# Tuning a nanobody against a FrmR-family regulator

The starting design is a nanobody that sits against the helices of its target, a bacterial DNA-binding transcriptional regulator of the FrmR family.

Target sequence: MSEENIEECPYCSGKHKERDDTEKKDLMNRLKRIEGQVRGVEGMLESGAYCTDILMQVSAITSALNSFNKVLLGNHLKTCVAENIRSGNDEVIDELVGTLQKLMK

Starting nanobody: QWQLVESGGGLVQAGGSLRLSCTASGFTISKYNMGWYRQTAGNEREWVAFIYIGGGTVYADSVKGRFTISRDNAKNTVYLQMNSLKPEDTAVYYCAADRNGDYDDPDYWGQGTPVTVSS

The predicted pose of the binder on its target:
């Protein structure tokens, strides 16, 4: 593999600035809502909320983070991975598999 | 049976203010995260503001600093104070209640109240 041909992925040419405004807005809004819900749990603790009510809110936060990850991964597949495969740079698949193996324990 | 009823919508000049109310019946809002969404014709509903059971609030960037969400559990009512209104705020506003954590699919919806901001 030649090093001069590995830089066709948008993230390789400029860190993270290749996301369109719609994708960035959606991901940021998801994080803002997650942050707000965490602050809600802080308030529940301060007011002495029942344990299982708090646990249910923490479960909801976990689901929201997983949804964020699914959107982020889906966008990565549709952009960076697809462009590298079209350019004949199949090593992006090995990188993705390695990353997923580290996340799936 | 459960119901969310919005009120307070209408026609207002740009720069003006409106206060939306949403009153629940058949359930107690103190057990729910409450929020406001809005929808323009031909578009998906977009999130506007949310208030959580423990009191945390969050706002979309387009309304932050202009809109304030609040709740009165004793009246079973949630409010959206909308200040410095712009024509871009024209939409049907929906109240929603949720405790399942699906930000795109809350448990209950109101029927909506239209807001028109004229330039």
């Amino acid at each position: 593999m030649s090093e001069e041909n590995i830089e066709e992925c948008p993230y390789c040419s400029g860190k993270h600035k290749e996301r369109d405004d719609t994708e960035k807005k959606d991901l940021m809004n998801r994080l803002k809502r997650i942050e707000g819900q965490v602050r809600g749990v802080e308030g529940m603790l301060e007011s002495g909320a029942y344990c299982t009510d708090i646990l249910m809110q923490v479960s909801a936060i976990t689901s929201a983070l997983n949804s964020f990850n699914k959107v982020l991964l889906g966008n990565h597949l549709k952009t960076c991975v697809a462009e590298n495969i079209r350019s004949g740079n199949d090593e992006v698949i090995d990188e993705l598999v390695g990353t997923l193996q580290k996340l799936m324990k | 049976q459960w119901q969310l009823v919005e009120s307070g919508g209408g026609l207002v000049q740009a720069g003006g203010s409106l206060r939306l109310s949403c009153t629940a019946s058949g359930f107690t809002i103190s057990k729910y995260n409450m929020g406001w969404y809005r929808q323009t014709a031909g578009n998906e509903r977009e999130w506007v503001a949310f208030i959580y059971i423990g009191g945390g609030t969050v706002y979309a960037d387009s309304v932050k600093g202009r809109f304030t969400i609040s709740r009165d559990n004793a009246k079973n009512t949630v409010y959206l104070q909308m200040n410095s209104l712009k024509p871009e705020d024209t939409a049907v506003y929906y109240c929603a209640a949720d405790r399942n954590g699906d930000y795109d699919d809350p448990d209950y919806w109101g029927q909506g109240t239209p807001v028109t901001v004229s330039s």

Numbering runs sequentially along each chain, not by an antibody scheme. In the binder's CDR1 loop, Lys31 forms a salt bridge with target Asp53, and Asn33 hydrogen-bonds to target Gln57. In CDR2, Tyr52 lies against target Gly36 and Gln37, and Ile53 against target Met44. CDR3 sets Tyr103 among target Arg33, Ile34, Gln37 and Ala64, and pairs Asp104 with target Arg30. Framework residues Tyr37, Trp47 and Asp61 also meet the target.

All structures and binding effects here are computed predictions, not measurements. Each candidate is compared with its parent, the best design so far.

## Candidate 1

What happens on mutating the binder's glycine 101 to serine, in CDR3?

Result: Predicted binding is about the same, so the parent stays. Gly101 grazes target Ala60, while serine makes no lasting contact. Binder Asp102 gains a hydrogen bond to target Ser67, without evident benefit.

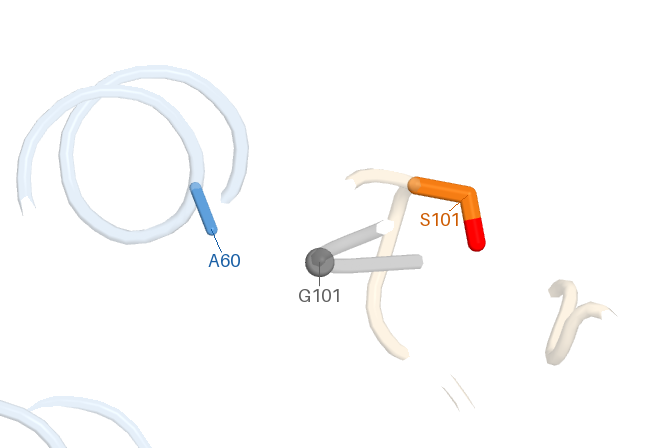
Glycine 101 to serine near target Ala60, with the old residue gray, the new orange and the target blue. The close-ups each come from a single predicted structure, whose polar contacts are dashed; the text counts only contacts that most of the models share.

## Candidate 2

How does mutating glycine 101 to proline compare?

Result: This candidate is predicted to bind worse. It has no reliable placement on the target, so its contacts are unknown. Proline restricts the backbone and may distort CDR3.

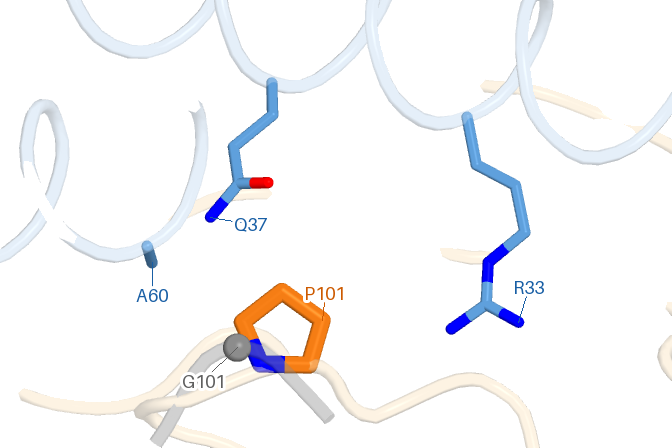
Glycine 101 to proline, with target Arg33, Gln37 and Ala60.

## Candidate 3

In CDR1, what follows from changing asparagine 33 to glycine?

Result: The predicted effect is negative. Glycine lacks the amide that hydrogen-bonds to target Gln57. That loss is a plausible cause, although the new complex is too uncertain to inspect.

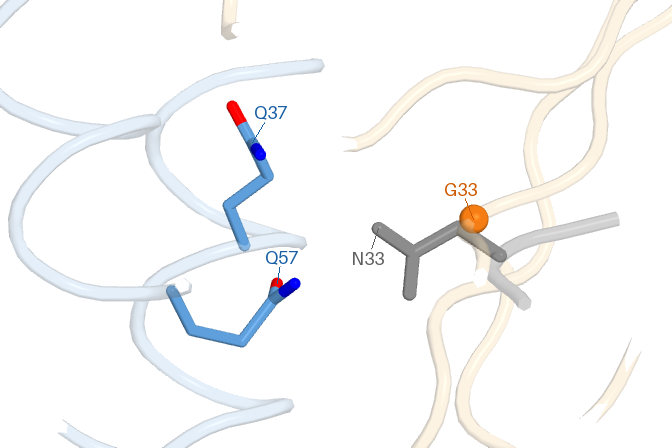
Asparagine 33 to glycine, with target Gln37 and Gln57.

## Candidate 4

What does mutating tyrosine 103 to isoleucine do in CDR3?

Result: The mutant is predicted to bind worse. Tyrosine rests against target Arg33, Ile34 and Ala64 and hydrogen-bonds to Arg33 and Gln37. Isoleucine is hydrophobic but shorter, with no hydroxyl, so it probably cannot fill both roles. How this candidate sits is unclear.

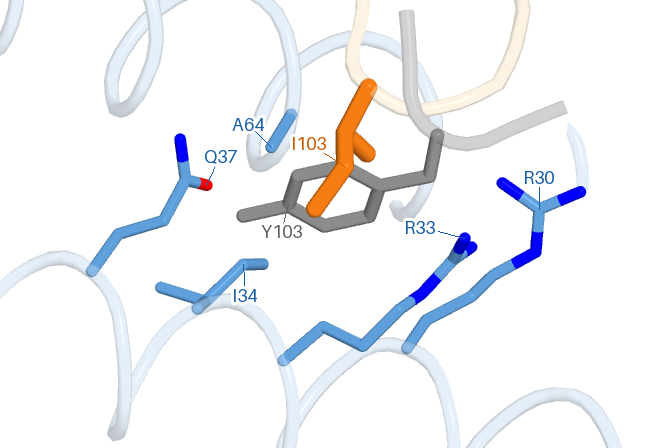
Tyrosine 103 to isoleucine, with target Arg33, Ile34, Gln37 and Ala64.

## Candidate 5

With target arginines nearby, what about tyrosine 103 to glutamate?

Result: The predicted effect is negative. No trustworthy arrangement emerges. Any attraction to target Arg30 or Arg33 apparently fails to replace the ring's packing.

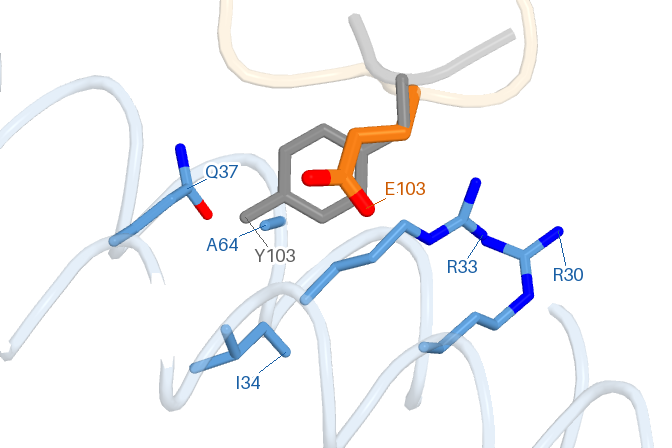
Tyrosine 103 to glutamate, with target Arg30, Arg33, Ile34 and Ala64.

## Candidate 6

Elsewhere in CDR3, what comes of mutating arginine 99 to lysine?

Result: The predicted effect is neutral, and arginine stays. Arginine brushes target Gln57, while lysine keeps the charge and lightly meets target Met56, Gln57 and Ala60. Neither makes a firm contact.

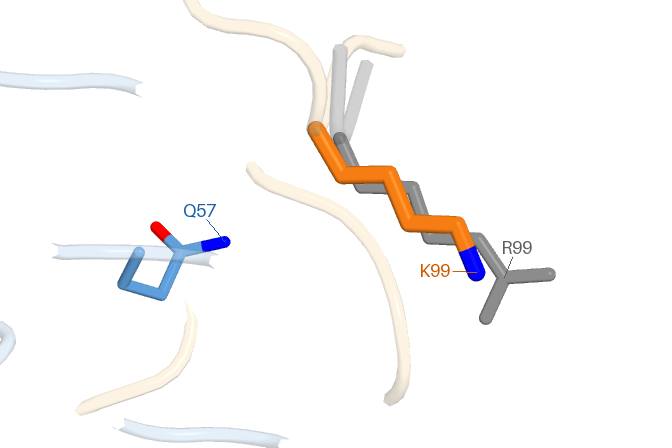
Arginine 99 to lysine, beside target Gln57.

## Candidate 7

What if the mutation is arginine 99 to leucine, removing the charge?

Result: Predicted binding hardly changes, and the parent is retained. Leucine also just skims target Met56, Gln57 and Ala60, suggesting that charge matters little here.

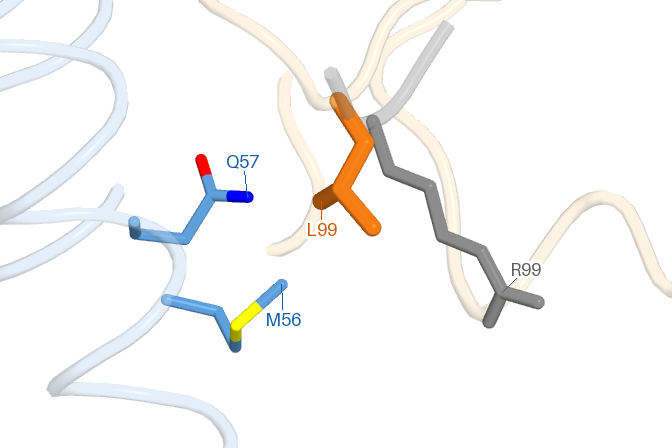
Arginine 99 to leucine, with target Met56 and Gln57.

## Candidate 8

In CDR2, how does changing isoleucine 53 to aspartate turn out?

Result: The candidate is predicted to bind about as well as the parent, which stays. Packing against target Met44 gives way to faint contact with Met44 and Gln57. Binder Lys31 now packs against target Asp53, which may compensate.

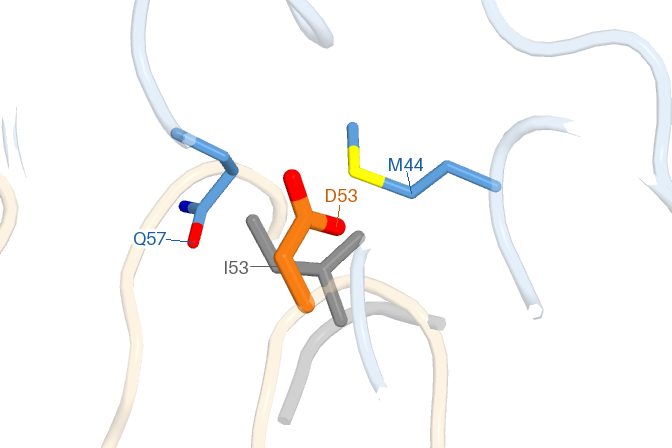
Isoleucine 53 to aspartate, with target Met44 and Gln57.

## Candidate 9

Back in CDR3, what is the effect of tyrosine 103 to aspartate?

Result: It is predicted to bind worse. Its position on the target is unresolved, as with isoleucine and glutamate. Together, these mutations suggest that the site suits a large ring with a polar tip.

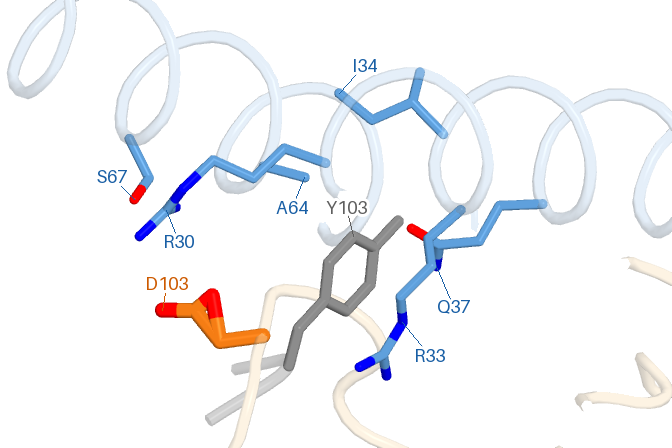
Tyrosine 103 to aspartate, with target Arg33, Ile34, Gln37 and Ala64.

## Candidate 10

What happens in CDR2 on mutating tyrosine 52 to phenylalanine?

Result: This candidate is predicted to bind better and becomes the parent. Removing the hydroxyl ends a hydrogen bond to the backbone of target Arg33, but the ring now packs against that residue as well as Gly36 and Gln37.

Binder Asp104 switches its salt bridge from target Arg30 to Arg33 and approaches the like-charged target Asp26. Binder Tyr37 loses its hydrogen bond to target Arg33, while binder Thr57 gains a backbone hydrogen bond with target Arg39. The benefit may come from the ring's fit or from this wider rearrangement.

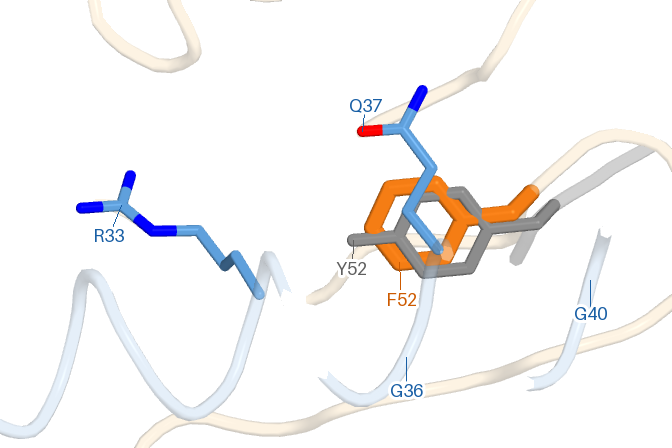
Tyrosine 52 to phenylalanine, with target Arg33, Gly36, Gln37 and Gly40.

## Candidate 11

With Phe52 carried forward, how does glycine 101 to methionine fare?

Result: The predicted effect is strongly negative. Glycine lightly touches target Ala60 and Ala64, whereas methionine finds no stable partner. Binder Asp104 returns from target Arg33 to Arg30, and binder Thr57 loses its bond. The long side chain may force the nanobody to shift.

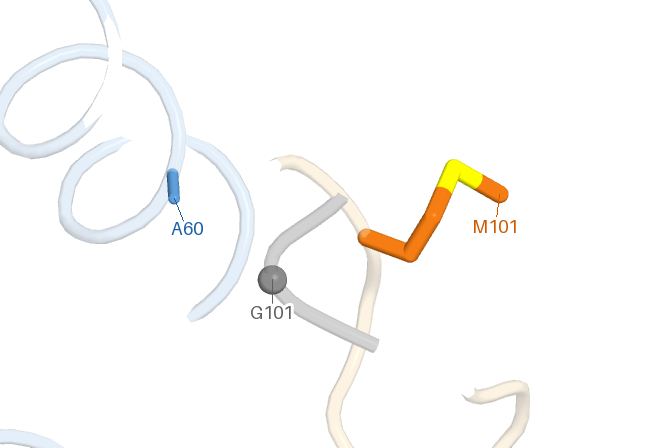
Glycine 101 to methionine, near target Ala60.

## Candidate 12

Next door in CDR3, what does asparagine 100 to isoleucine do?

Result: The mutant is predicted to bind worse. Both residues only graze target Ala60 and Ser63, so the cause may be indirect: binder Tyr103 loses its packing against target Ile34, and binder Trp47 against target Lys32.

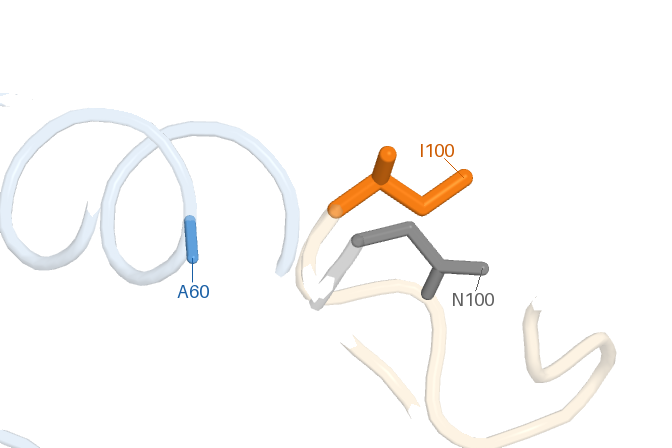
Asparagine 100 to isoleucine, near target Ala60.

## Candidate 13

What follows from mutating isoleucine 53 to serine in CDR2?

Result: The predicted effect is negative. Serine trades packing against target Met44 and Gln57 for a hydrogen bond to Gln57, and binder Asp104 loses its bridge to target Arg33. Since aspartate is tolerated in the earlier parent, lost packing alone may not explain this.

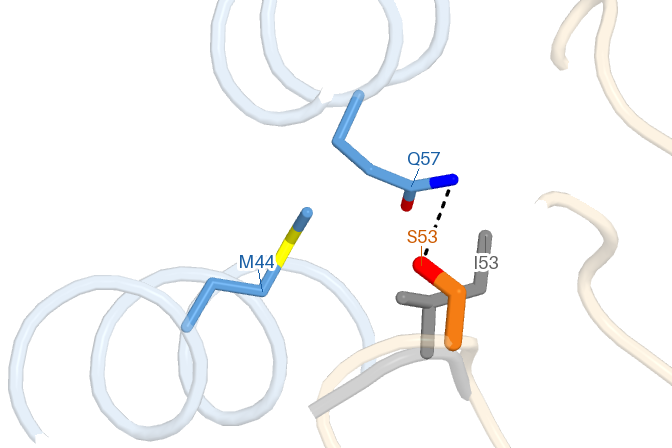
Isoleucine 53 to serine, with target Met44 and Gln57.

## Candidate 14

In CDR1, what comes of changing isoleucine 29 to phenylalanine?

Result: The predicted effect is positive, making this the new parent. Neither residue holds a contact with the target, so the contacts do not explain the gain. The ring might help support the loop from within.

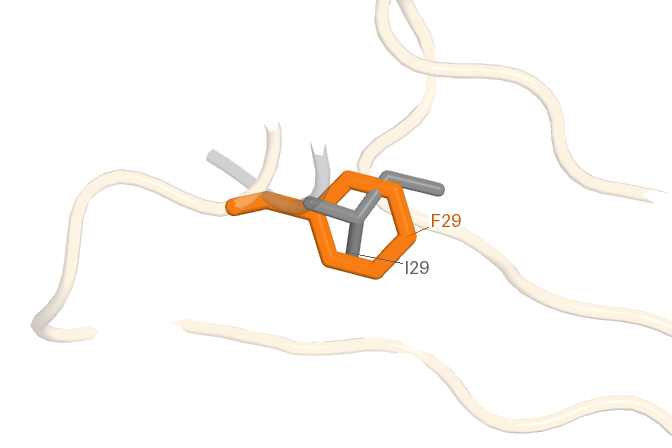
Isoleucine 29 to phenylalanine, with no target residue near enough to show.

## Candidate 15

With Phe29 and Phe52 in place, what about glycine 54 to leucine in CDR2?

Result: This candidate is predicted to bind far worse. Glycine skims target Gly40, Gly43 and Met44, and leucine packs against the latter two. Other contacts appear too, but binder Asp104 loses its bridge to target Arg33. Added bulk may push the binder into a poorer position.

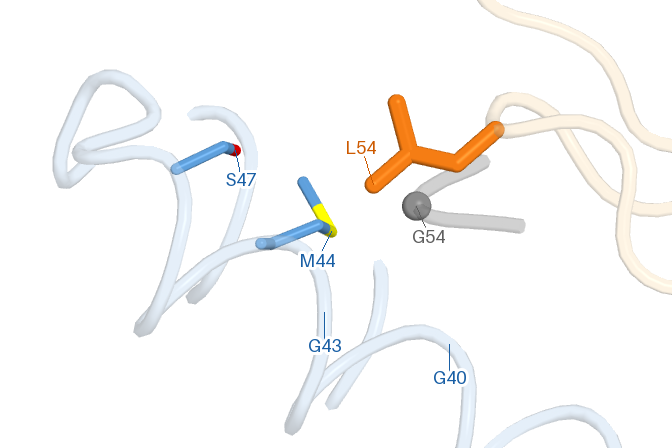
Glycine 54 to leucine, with target Gly40, Gly43, Met44 and Ser47.

## Candidate 16

One residue along, how does glycine 55 to asparagine turn out?

Result: Predicted binding is essentially unchanged, and glycine stays. A faint contact with target Gly40 disappears, and binder Val58 gains packing against target Lys32. There seems to be room for this side chain.

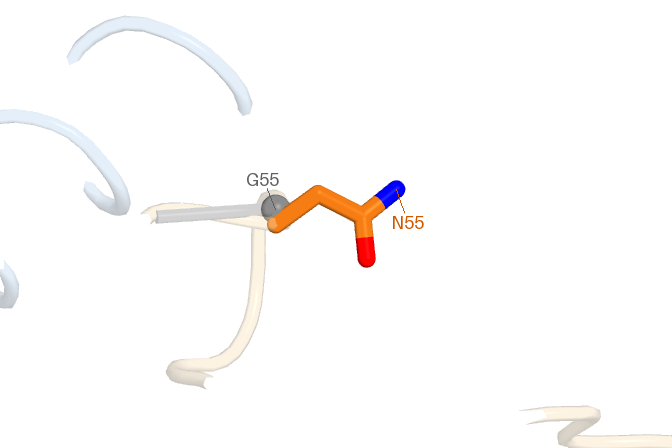
Glycine 55 to asparagine, with no target residue close enough to draw.

## Candidate 17

What is the effect of mutating isoleucine 53 to methionine?

Result: The predicted effect is neutral, so the parent stands. Methionine preserves the packing against target Met44 and Gln57 and also reaches target Asp53, which brings no clear advantage.

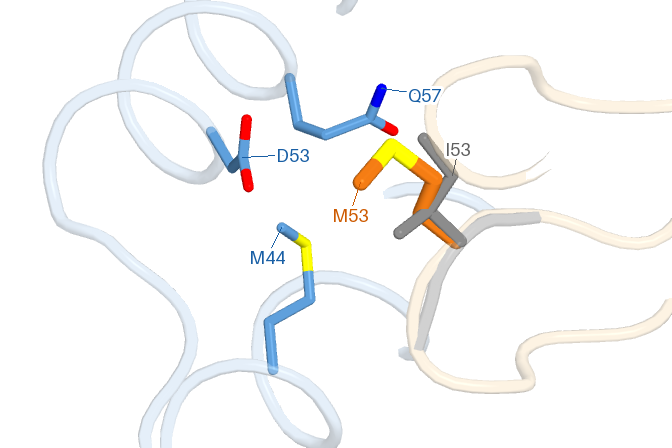
Isoleucine 53 to methionine, with target Met44, Asp53 and Gln57.

## Candidate 18

In CDR3, how does glycine 101 to arginine fare?

Result: It is predicted to bind far worse. Glycine brushes target Ala60, Ser63 and Ala64, but arginine brushes only Ser63, and binder Asp104 swaps target Arg33 for Arg30. As with methionine, the side chain is probably too large, given that serine is tolerated in the starting design.

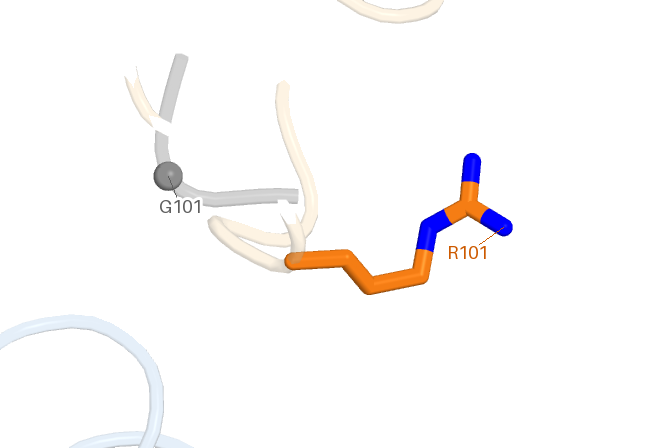
Glycine 101 to arginine, with the old binder laid onto the new pose and no target residue near enough to show.

## Candidate 19

What happens in CDR1 on changing asparagine 33 to histidine?

Result: The predicted effect is strongly negative. Histidine keeps the hydrogen bond to target Gln57 and adds one to target Gln37, so the contacts do not account for the drop. With glycine also unfavorable, asparagine's particular size and shape may matter.

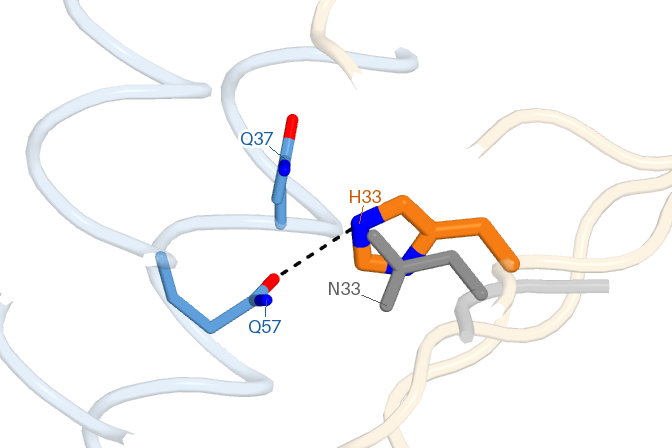
Asparagine 33 to histidine, with target Gln37 and Gln57.

## The final design

The best design is candidate 14, which combines tyrosine 52 to phenylalanine with isoleucine 29 to phenylalanine. It is predicted to bind far better than the start, though confidence in its modelled interface is moderate.

Final nanobody: QWQLVESGGGLVQAGGSLRLSCTASGFTFSKYNMGWYRQTAGNEREWVAFIFIGGGTVYADSVKGRFTISRDNAKNTVYLQMNSLKPEDTAVYYCAADRNGDYDDPDYWGQGTPVTVSS

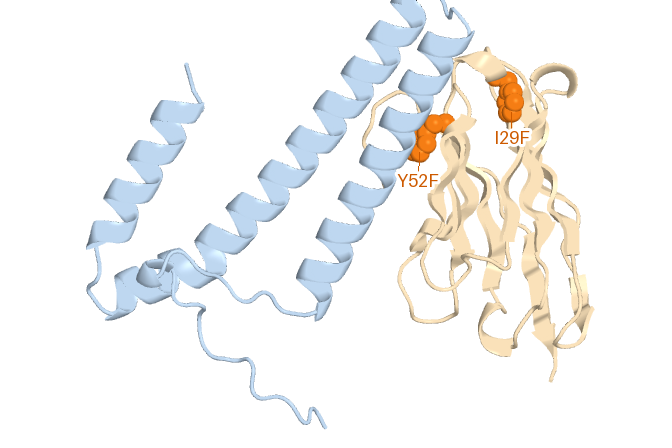
The final complex, with the target pale blue, the binder pale orange and its mutated side chains, Phe29 and Phe52, as orange spheres.

## What this target wants

The predictions favor a binder that surrounds target Arg33 with aromatic and hydrophobic side chains, here Trp47, Phe50, Phe52, Val58 and Tyr103, and offers it a salt bridge from Asp104. Further salt bridges join binder Lys31 to target Asp53 and binder Asp61 to target Lys32, though no mutation tests these pairs.

On the binder, the predictions favor tyrosine at 103 over isoleucine or an acid, phenylalanine over tyrosine at 52, and asparagine at 33 facing target Gln57. Isoleucine or methionine suits position 53 beside target Met44. Phenylalanine is favored at 29 without any lasting target contact, while positions 55 and 99 tolerate the mutations tried.

The predictions argue against proline or long side chains at 101, leucine at 54, isoleucine at 100 and serine at 53. Where a binder glycine lies close to a target helix, as at 54 and 101, they favor keeping the residue small, even when a larger one would add contacts.